# Reading the interface between a minibinder and a YbjN domain protein

The target was a YbjN domain-containing protein from Pseudomonadota, possibly a single domain of a larger protein. The site lay mostly on its β-strands, with contributions from nearby helices and loops.

Target sequence: MRLPLLAAILFALAAPPSTAGDASVQARLDARGIRYEIDGDGDYKVVVSYKAEHRTQLVFVSGASESIQGLMVREVFSPAGKVGADAVAAKAMDLLAESRTLKIGAWEIAGDVLYYVIKLPDSVDATQLEAAIDIAAETADNKEIELSGAKDEL

The 64-residue minibinder met it with two helices, their connecting loop and an N-terminal tail.

Starting sequence: QPDFPSNALDLLKAYLRALADADPPADDPDDNYLPPSNSPEFQALTRAIKQARDDDRRRRQEQQ

Computed backbone of the complex, before any changes:
């Protein structure tokens, strides 16, 4: 009648695996009814729809957080469009200056692709995470409109 | 080093517009999120975008 030690119960609650997503992110998204897909490296993909404008925007929520000086940081980022390779240097200073006025994120360029990137304390609650997703989507979508210039002939 | 596919973001935006046009109105009027897509095309396009960002970060960390 000796009960075996229940080490298996202990490990099941310790930490989610980062490659299968993050249970704390999933819980916050689920609490807001945000629909998402987890990709193969554990990041969350969310698509925001602006139905009246017939527009959409993709947002990523990183499935991993980073510890920096004891702060747990999670990225929320959205691709905004292309900044042609021959124009990157000319736009970089303007984008850097604009990032000073963006309250919770900044522009980043990787290759010729422009991203809006928000770096959050991972302690944000579900409503705050949703707000960051919506801000990233709207900011990146507005920049895409500016970069495309294509609206004038449709 | 392979280049970021020049048309991947354009194809992604076209794909997402098609999904949004097909999506019925949500029962919750505050629900502005599309249902997840498990199509191989969507997965390939979104991976290409993330791969370019990850490759650029790694290159900058390792460059002279």
């Amino acid at each position: 009648m000796r009960l075996p030690l229940l080490a298996a119960i202990l490990f099941a609650l310790a930490a989610p695996p980062s490659t299968a997503g993050d249970a704390s992110v999933q819980a916050r998204l689920d609490a807001r009814g945000i629909r998402y897909e987890i990709d193969g490296d554990g990041d969350y993909k969310v698509v925001v729809s602006y139905k009246a404008e017939h527009r959409t925007q993709l947002v990523f929520v990183s499935g991993a957080s980073e510890s920096i000086q004891g702060l747990m940081v999670r990225e929320v980022f959205s691709p905004a469009g292309k900044v042609g390779a021959d124009a990157v240097a000319a736009k970089a200073m303007d984008l850097l200056a604009e990032s000073r006025t963006l309250k919770i994120g900044a522009w980043e360029i990787a290759g010729d692709v422009l991203y809006y990137v928000i770096k959050l304390p991972d302690s944000v609650d579900a409503t705050q995470l949703e707000a960051a997703i919506d801000i990233a989507a709207e900011t990146a979508d507005n920049k895409e409109i500016e970069l495309s210039g294509a609206k004038d002939e449709l | 080093q392979p280049d970021f596919p020049s048309n991947a973001l354009d194809l992604l935006k076209a794909y997402l517009r098609a999904l949004a046009d097909a999506d019925p109105p949500a029962d919750d009027p505050d629900d502005n999120y599309l249902p997840p897509s498990n199509s191989p095309e969507f997965q390939a396009l979104t991976r290409a975008i993330k791969q370019a960002r990850d490759d650029d970060r790694r290159r900058r960390q390792e460059q002279q």

Nothing here was measured: the structures were predicted, and each effect on binding was a computational judgment of the modelled interface. Every mutant was compared with its parent, the best design up to that point. Substituted residues always belong to the binder.

## 1. Leu9 to Ser, Asp31 to Gln, Ser37 to Arg

Leu9, in helix 1, rested on target Pro79 and Gly81. In the loop, Asp31 formed a salt bridge with target Arg35, and Ser37 grazed target Glu37.

The calculations suggested much poorer binding, and the starting design stayed. The mutant could not be placed reliably, so blaming lost packing or the lost charge pair would be guesswork.

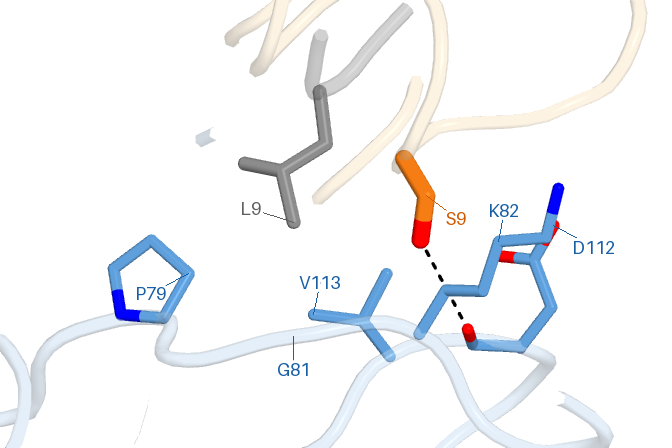
Leu9 (gray) to Ser (orange), with target Pro79, Gly81 and Lys82 in blue. Dashes in these pictures mark polar contacts in a single prediction; only those that persist from model to model count as bonds in the text.

## 2. Leu9 to Trp, Ala52 to Val

Leu9 lay against target Pro79 and Gly81, while Ala52, in helix 2, scarcely reached target Ala110 and Tyr115.

These substitutions were predicted to help binding greatly, and this mutant became the parent. Trp9 spread across target Pro79, Ala80, Gly81, Lys82 and Glu144, and Val52 settled against target Ala110. Both larger side chains probably buried more surface, though their contributions could not be separated.

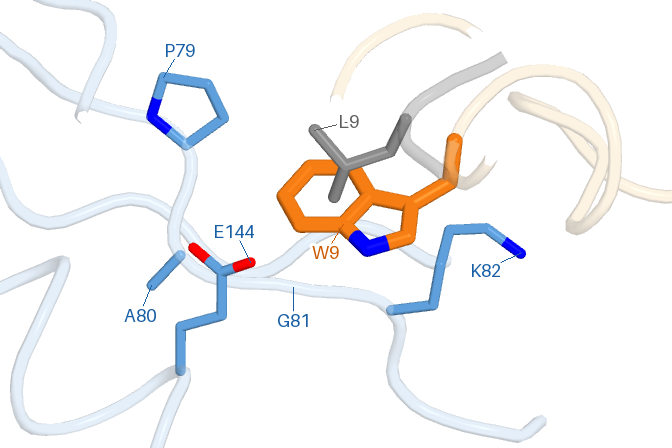
Leu9 to Trp, beside target Pro79 through Lys82 and Glu144.

## 3. Leu34 to Met, Pro36 to Thr, Val52 to Glu

Loop residue Leu34 paired its backbone with target Val47 and touched Val47 and Ser49. Pro36 met target Glu37, and Val52 target Ala110.

Predicted affinity was far lower, so the parent stood. All these contacts survived, with Met34 adding target Thr56 and Thr36 adding target Val47, although the tail lost some contacts. Possible costs were a looser loop without proline and a charge against nonpolar target Ala110.

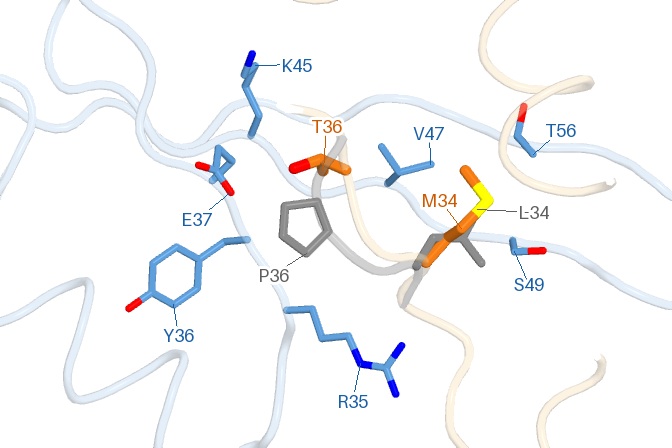
Leu34 to Met and Pro36 to Thr, near target Glu37, Val47, Ser49 and Thr56.

## 4. Ile49 to Thr, Arg53 to Leu

In helix 2, Ile49 contacted target Phe60, Pro79 and Val113. Arg53 formed salt bridges with target Glu75 and Glu108 while lying across Phe77, Ala110, Tyr115 and Val117.

The mutant was expected to associate far less readily and was dropped. Thr49 packed only against target Pro79, and Leu53 kept most of its packing but no salt bridges. Either loss could have been responsible.

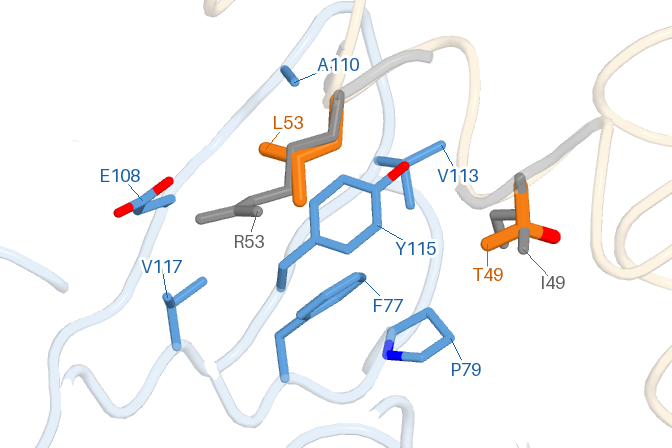
Arg53 to Leu and Ile49 to Thr, with target Phe77, Pro79, Glu108 and Tyr115.

## 5. Phe4 to Ile, Tyr33 to Lys, Ser37 to Val

Phe4, in the tail, touched target Val113. Loop residue Tyr33 sat against target Ile34, Val46 and Val48 and hydrogen-bonded to Glu130 and Asp134. Ser37 brushed target Glu37.

Modelled association seemed to hold, and the parent was kept. Lys33 gave up target Val48 but formed salt bridges with Glu130 and Asp134, perhaps an even trade. Ile4 still touched target Val113, and Val37 remained peripheral.

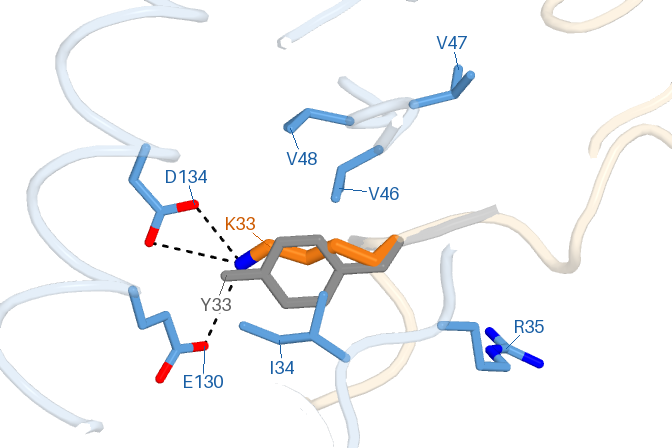
Tyr33 to Lys, among target Ile34, Val46, Val48, Glu130 and Asp134.

## 6. Leu16 to Ile, Val52 to Thr

Leu16, in helix 1, leaned on target Val47 and Leu58, and Val52 on target Ala110.

Computed binding dropped sharply, and neither substitution was kept. Ile16 met target Thr56 instead, while Thr52 hardly reached the target. Branching near the backbone may have fitted poorly at position 16, and a hydroxyl may have weakened nonpolar packing at 52.

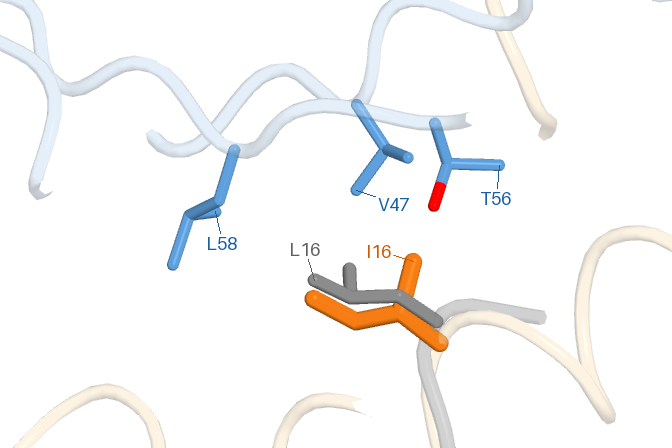
Leu16 to Ile, with target Val47, Thr56 and Leu58.

## 7. Ala26 to Pro, Arg53 to Asn

Loop residue Ala26 only skimmed target Lys51, whereas Arg53 bridged target Glu75 and Glu108.

The prediction pointed to much poorer binding, leaving the parent in place. No dependable complex emerged. Asparagine lacks arginine's reach and charge, a plausible cause, but proline could also have distorted the loop.

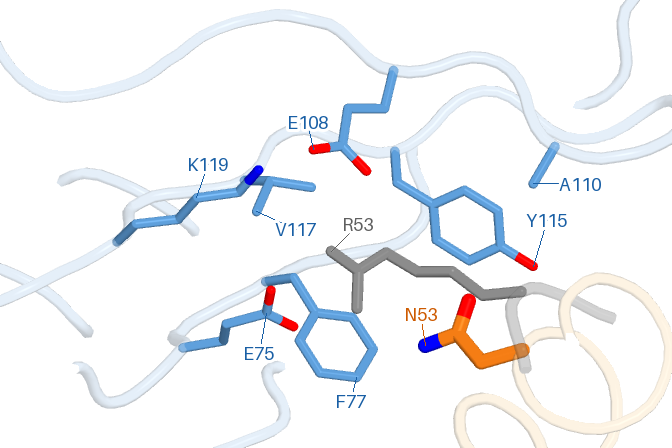
Arg53 to Asn, laid onto the parent's pose, with target Glu75, Phe77 and Glu108.

## 8. Asp3 to Arg, Phe4 to Leu, Asp23 to Ser

Asp3 sat close to the like-charged target Asp112, and Phe4 touched target Val113. Asp23, in the loop, paired with target Lys51.

In the model this combination helped binding, and it became the parent. Arg3 lay against target Asp112, Leu4 contacted target Lys82 and Val113, and binder Pro2 gained a backbone hydrogen bond to target Asp112. Ser23 had no lasting partner. Relieving repulsion and reseating the tail may have outweighed the lost salt bridge.

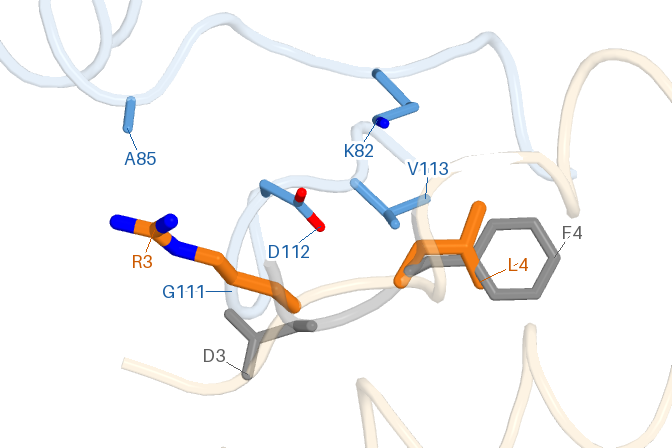
Phe4 to Leu and Asp3 to Arg, near target Lys82, Asp112 and Val113.

## 9. Tyr33 to Phe, Leu34 to Ile, Gln43 to Asn

Tyr33 hydrogen-bonded to target Glu130 and Asp134, and Leu34 ran along target Val47 and Ser49. Gln43, in helix 2, hydrogen-bonded to target Glu37.

Predicted affinity was higher, and all three were carried forward. Phe33 lost the hydroxyl's bonds but added target Ile133, suggesting that this largely nonpolar pocket did not need them. Ile34 preserved its contacts, and Asn43 switched to target Lys45. No single substitution could be credited.

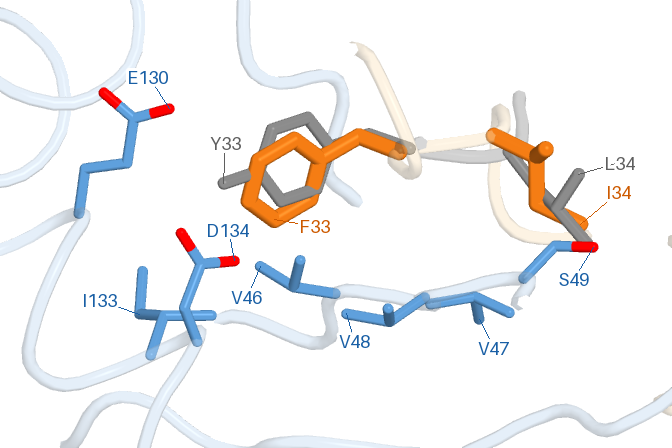
Tyr33 to Phe and Leu34 to Ile, with target Val47, Val48, Glu130 and Ile133.

## 10. Ile34 to Asn, Val52 to Ser

Ile34 covered target Val47 and Ser49, and in this parent Val52 touched target Val113.

Modelled binding fell steeply, so the parent remained. Asn34 kept the backbone pairing but lost target Ser49, and Ser52 met target Ala110 instead. Both substitutions put polar groups against nonpolar surface, where shedding water was probably costly.

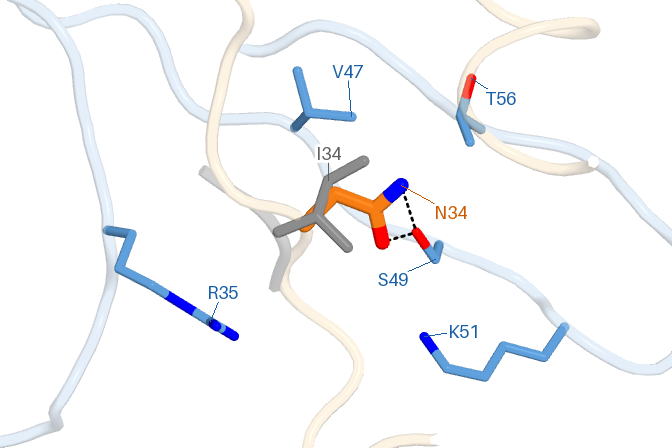
Ile34 to Asn, beside target Val47 and Ser49.

## 11. Pro36 to Lys, Lys50 to Leu

Pro36 nestled against target Arg35, Tyr36, Glu37 and Val47. Lys50, in helix 2, lay across target Phe60 and Phe77 and formed salt bridges with Asp39, Asp41 and Asp43.

The calculations indicated far poorer binding, and the mutant was discarded. The binder shifted, leaving neither new residue a stable contact. Presumably at least one of the old side chains had anchored its position.

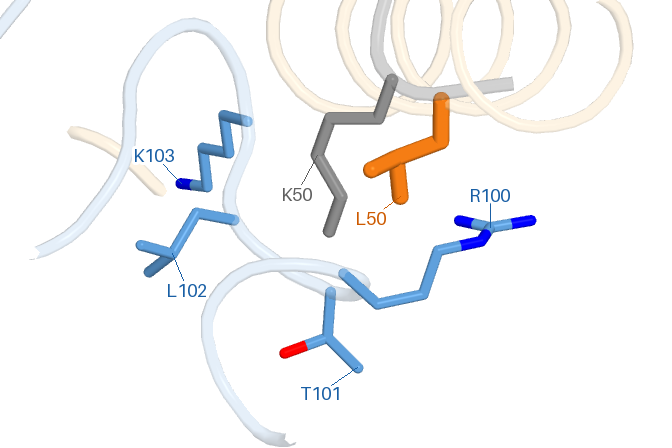
Lys50 to Leu, with the parent laid onto the mutant's pose and target Arg100 through Lys103 drawn.

## 12. Leu16 to Lys, Arg47 to Tyr

Leu16 contacted target Val47 and Thr56, while binder Arg47, in helix 2, paired with target Asp41.

The pair was predicted to hurt binding badly and was not kept. Lys16 left target Val47 for polar bonds with Gln57 and Glu144, and binder Trp9 lost its contact with that glutamate. Tyr47 hydrogen-bonded to target Asp41. The new polar interactions apparently did not repay the lost packing.

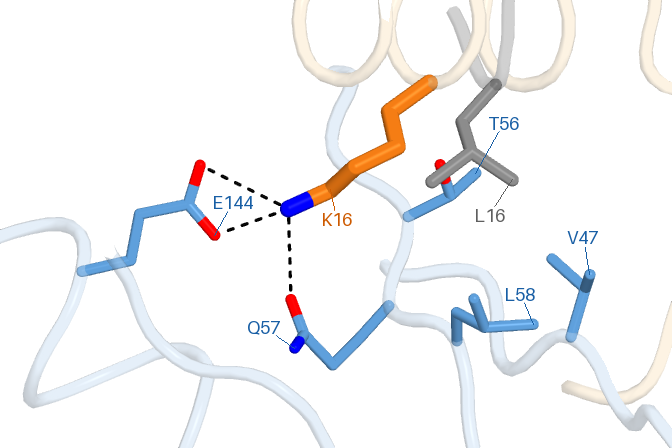
Leu16 to Lys, with target Val47, Gln57 and Glu144.

## 13. Pro2 to Val, Leu16 to Val, Ile49 to Leu

Pro2 held the tail against target Gly111 and Asp112. Leu16 touched target Val47 and Thr56, and Ile49 target Phe60 and Pro79.

Computed affinity was much lower, and the parent stayed. Val2 lost the backbone hydrogen bond, Val16 kept its partners, and Leu49 exchanged target Phe60 for Val113. All three remained nonpolar, so shape probably mattered beyond hydrophobicity.

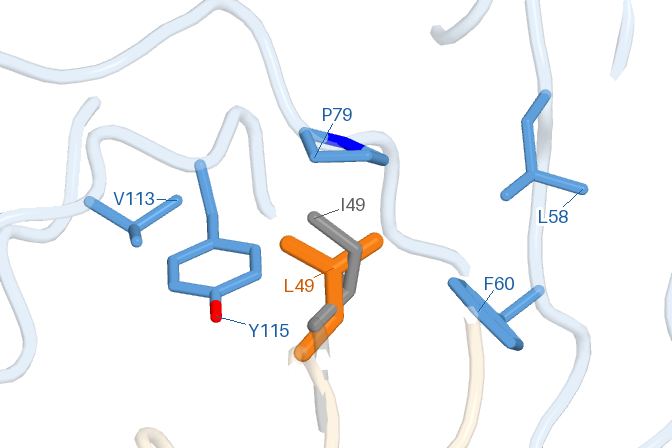
Ile49 to Leu, among target Phe60, Pro79 and Val113.

## 14. Arg3 to Ser, Ser37 to Pro, Asn38 to Gly

Arg3 rested on target Asp112. Loop residue Asn38 lay against target Glu37, which Ser37 only brushed.

Predicted association deteriorated markedly, so none was retained. Ser3 nearly lost its contact, Pro37 stayed marginal, and Gly38 made a backbone hydrogen bond to target Glu37. These modest changes did not clearly explain so large a drop.

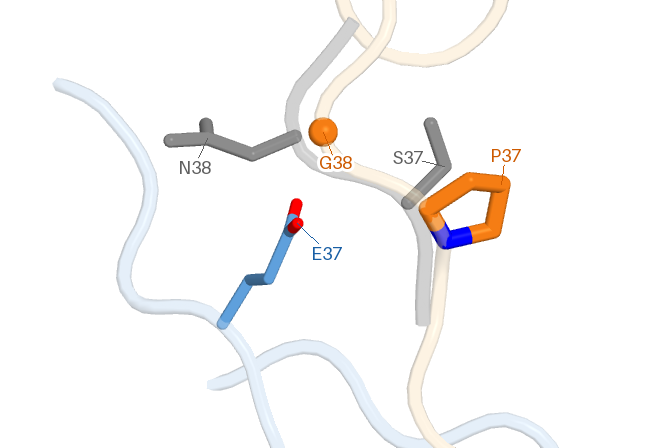
Asn38 to Gly and Ser37 to Pro, beside target Glu37.

## 15. Asn43 to Tyr, Lys50 to His, Arg53 to Val

Asn43 hydrogen-bonded to target Lys45. Lys50 engaged target Asp39, Asp41 and Asp43, and Arg53 target Glu75 and Glu108.

Expected binding plunged, and the parent stood. The model found no convincing placement. Valine is uncharged and histidine mostly so, which probably left both acidic patches poorly matched, though bulky Tyr43 could have contributed.

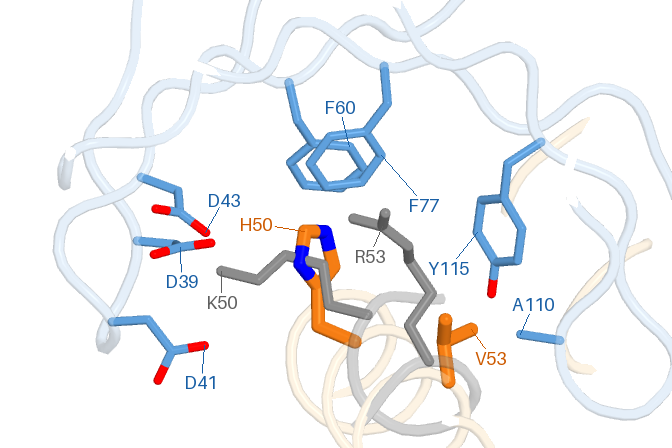
Lys50 to His and Arg53 to Val, laid onto the parent's pose, with target Asp39, Asp41, Asp43 and Phe77.

## 16. Ile49 to Val, Asp56 to Asn

Ile49 sat on target Phe60 and Pro79, and Asp56, farther along helix 2, on target Ala110.

The model suggested poorer binding, and the mutant was set aside. Both new residues kept the same partners, so the contacts offered little explanation. Valine, one carbon smaller, may have filled the space less well.

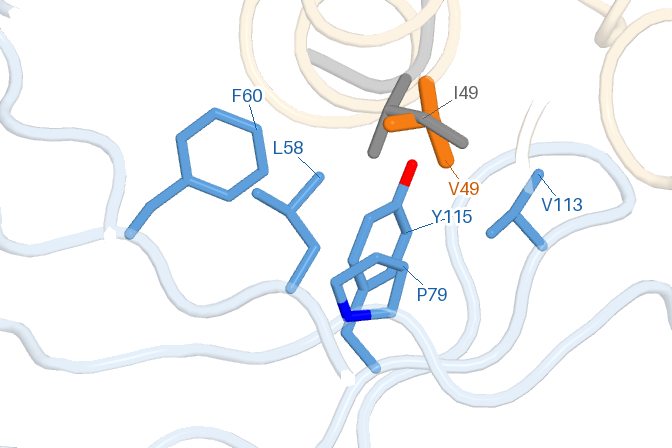
Ile49 to Val, with target Phe60, Pro79 and Tyr115.

## 17. Gln1 to Arg, Leu16 to Val, Asp56 to Gly

Gln1 grazed target Gly111, Leu16 met target Val47 and Thr56, and Asp56 touched target Ala110.

These substitutions hurt predicted binding severely and were dropped. Val16 kept only target Thr56, while Arg1 and Gly56 made no persistent contact. Valine was perhaps too short to pack well here, and glycine may have destabilized helix 2.

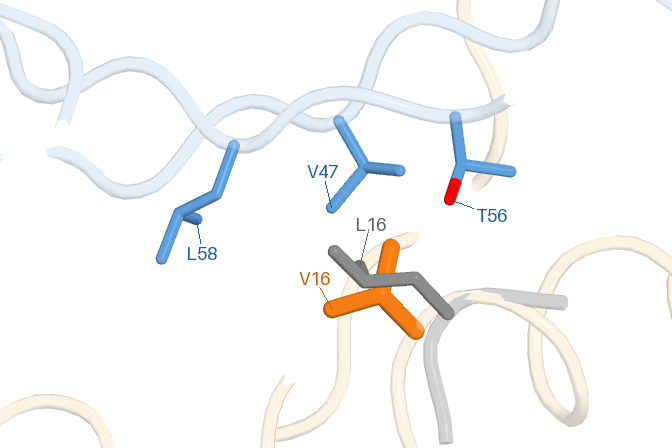
Leu16 to Val, near target Val47, Thr56 and Leu58.

## 18. Ala20 to Ser, Arg47 to Glu

Ala20, in helix 1, made a backbone hydrogen bond to target Lys51, and binder Arg47 a salt bridge with target Asp41.

Predicted affinity was similar, so the parent was retained. Ser20 added a hydrogen bond to target Ser49, while Glu47 sat near the like-charged target Asp39 and Asp41. Either that salt bridge mattered little or the effects cancelled.

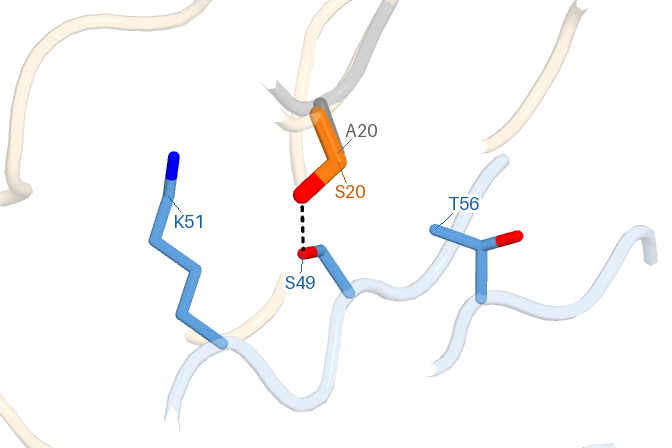
Ala20 to Ser, with target Ser49, Lys51 and Thr56.

## The resulting design and what the predictions favored

Mutant 9 was the best overall, with a confidently modelled interface and far better predicted binding than the start. It carried Asp3 to Arg, Phe4 to Leu, Leu9 to Trp, Asp23 to Ser, Tyr33 to Phe, Leu34 to Ile, Gln43 to Asn and Ala52 to Val.

Final sequence: QPRLPSNAWDLLKAYLRALADASPPADDPDDNFIPPSNSPEFNALTRAIKQVRDDDRRRRQEQQ

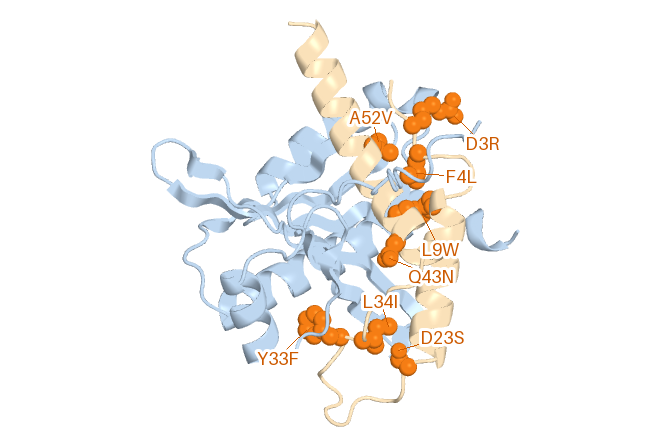
The final complex, with the target pale blue, the binder pale orange and side chains that differ from the start as orange spheres.

Every mutant combined substitutions, so the preferences at individual positions remained inferences. On helix 2, the predictions favored long, positive side chains: Lys50 facing target Asp39, Asp41 and Asp43, and Arg53 facing target Glu75 and Glu108. Beside them, they favored Ile49 over even its close relatives, and nonpolar Val52. On helix 1, they favored a broad Trp9 over target Pro79 through Lys82, and Leu16 against target Val47.

In the loop, the preferred arrangement had Phe33 in the nonpolar pocket, Ile34 paired with the target's strand, and Pro36 retained. In the tail, it had Pro2, Arg3 and Leu4 around target Asp112. Binder positions 23, 33 and 47 appeared to tolerate changes of charge. The predictions argued against neutralizing binder positions 50 or 53, reshaping 16 or 49, and putting polar side chains at 9, 16, 34, 49 or 52.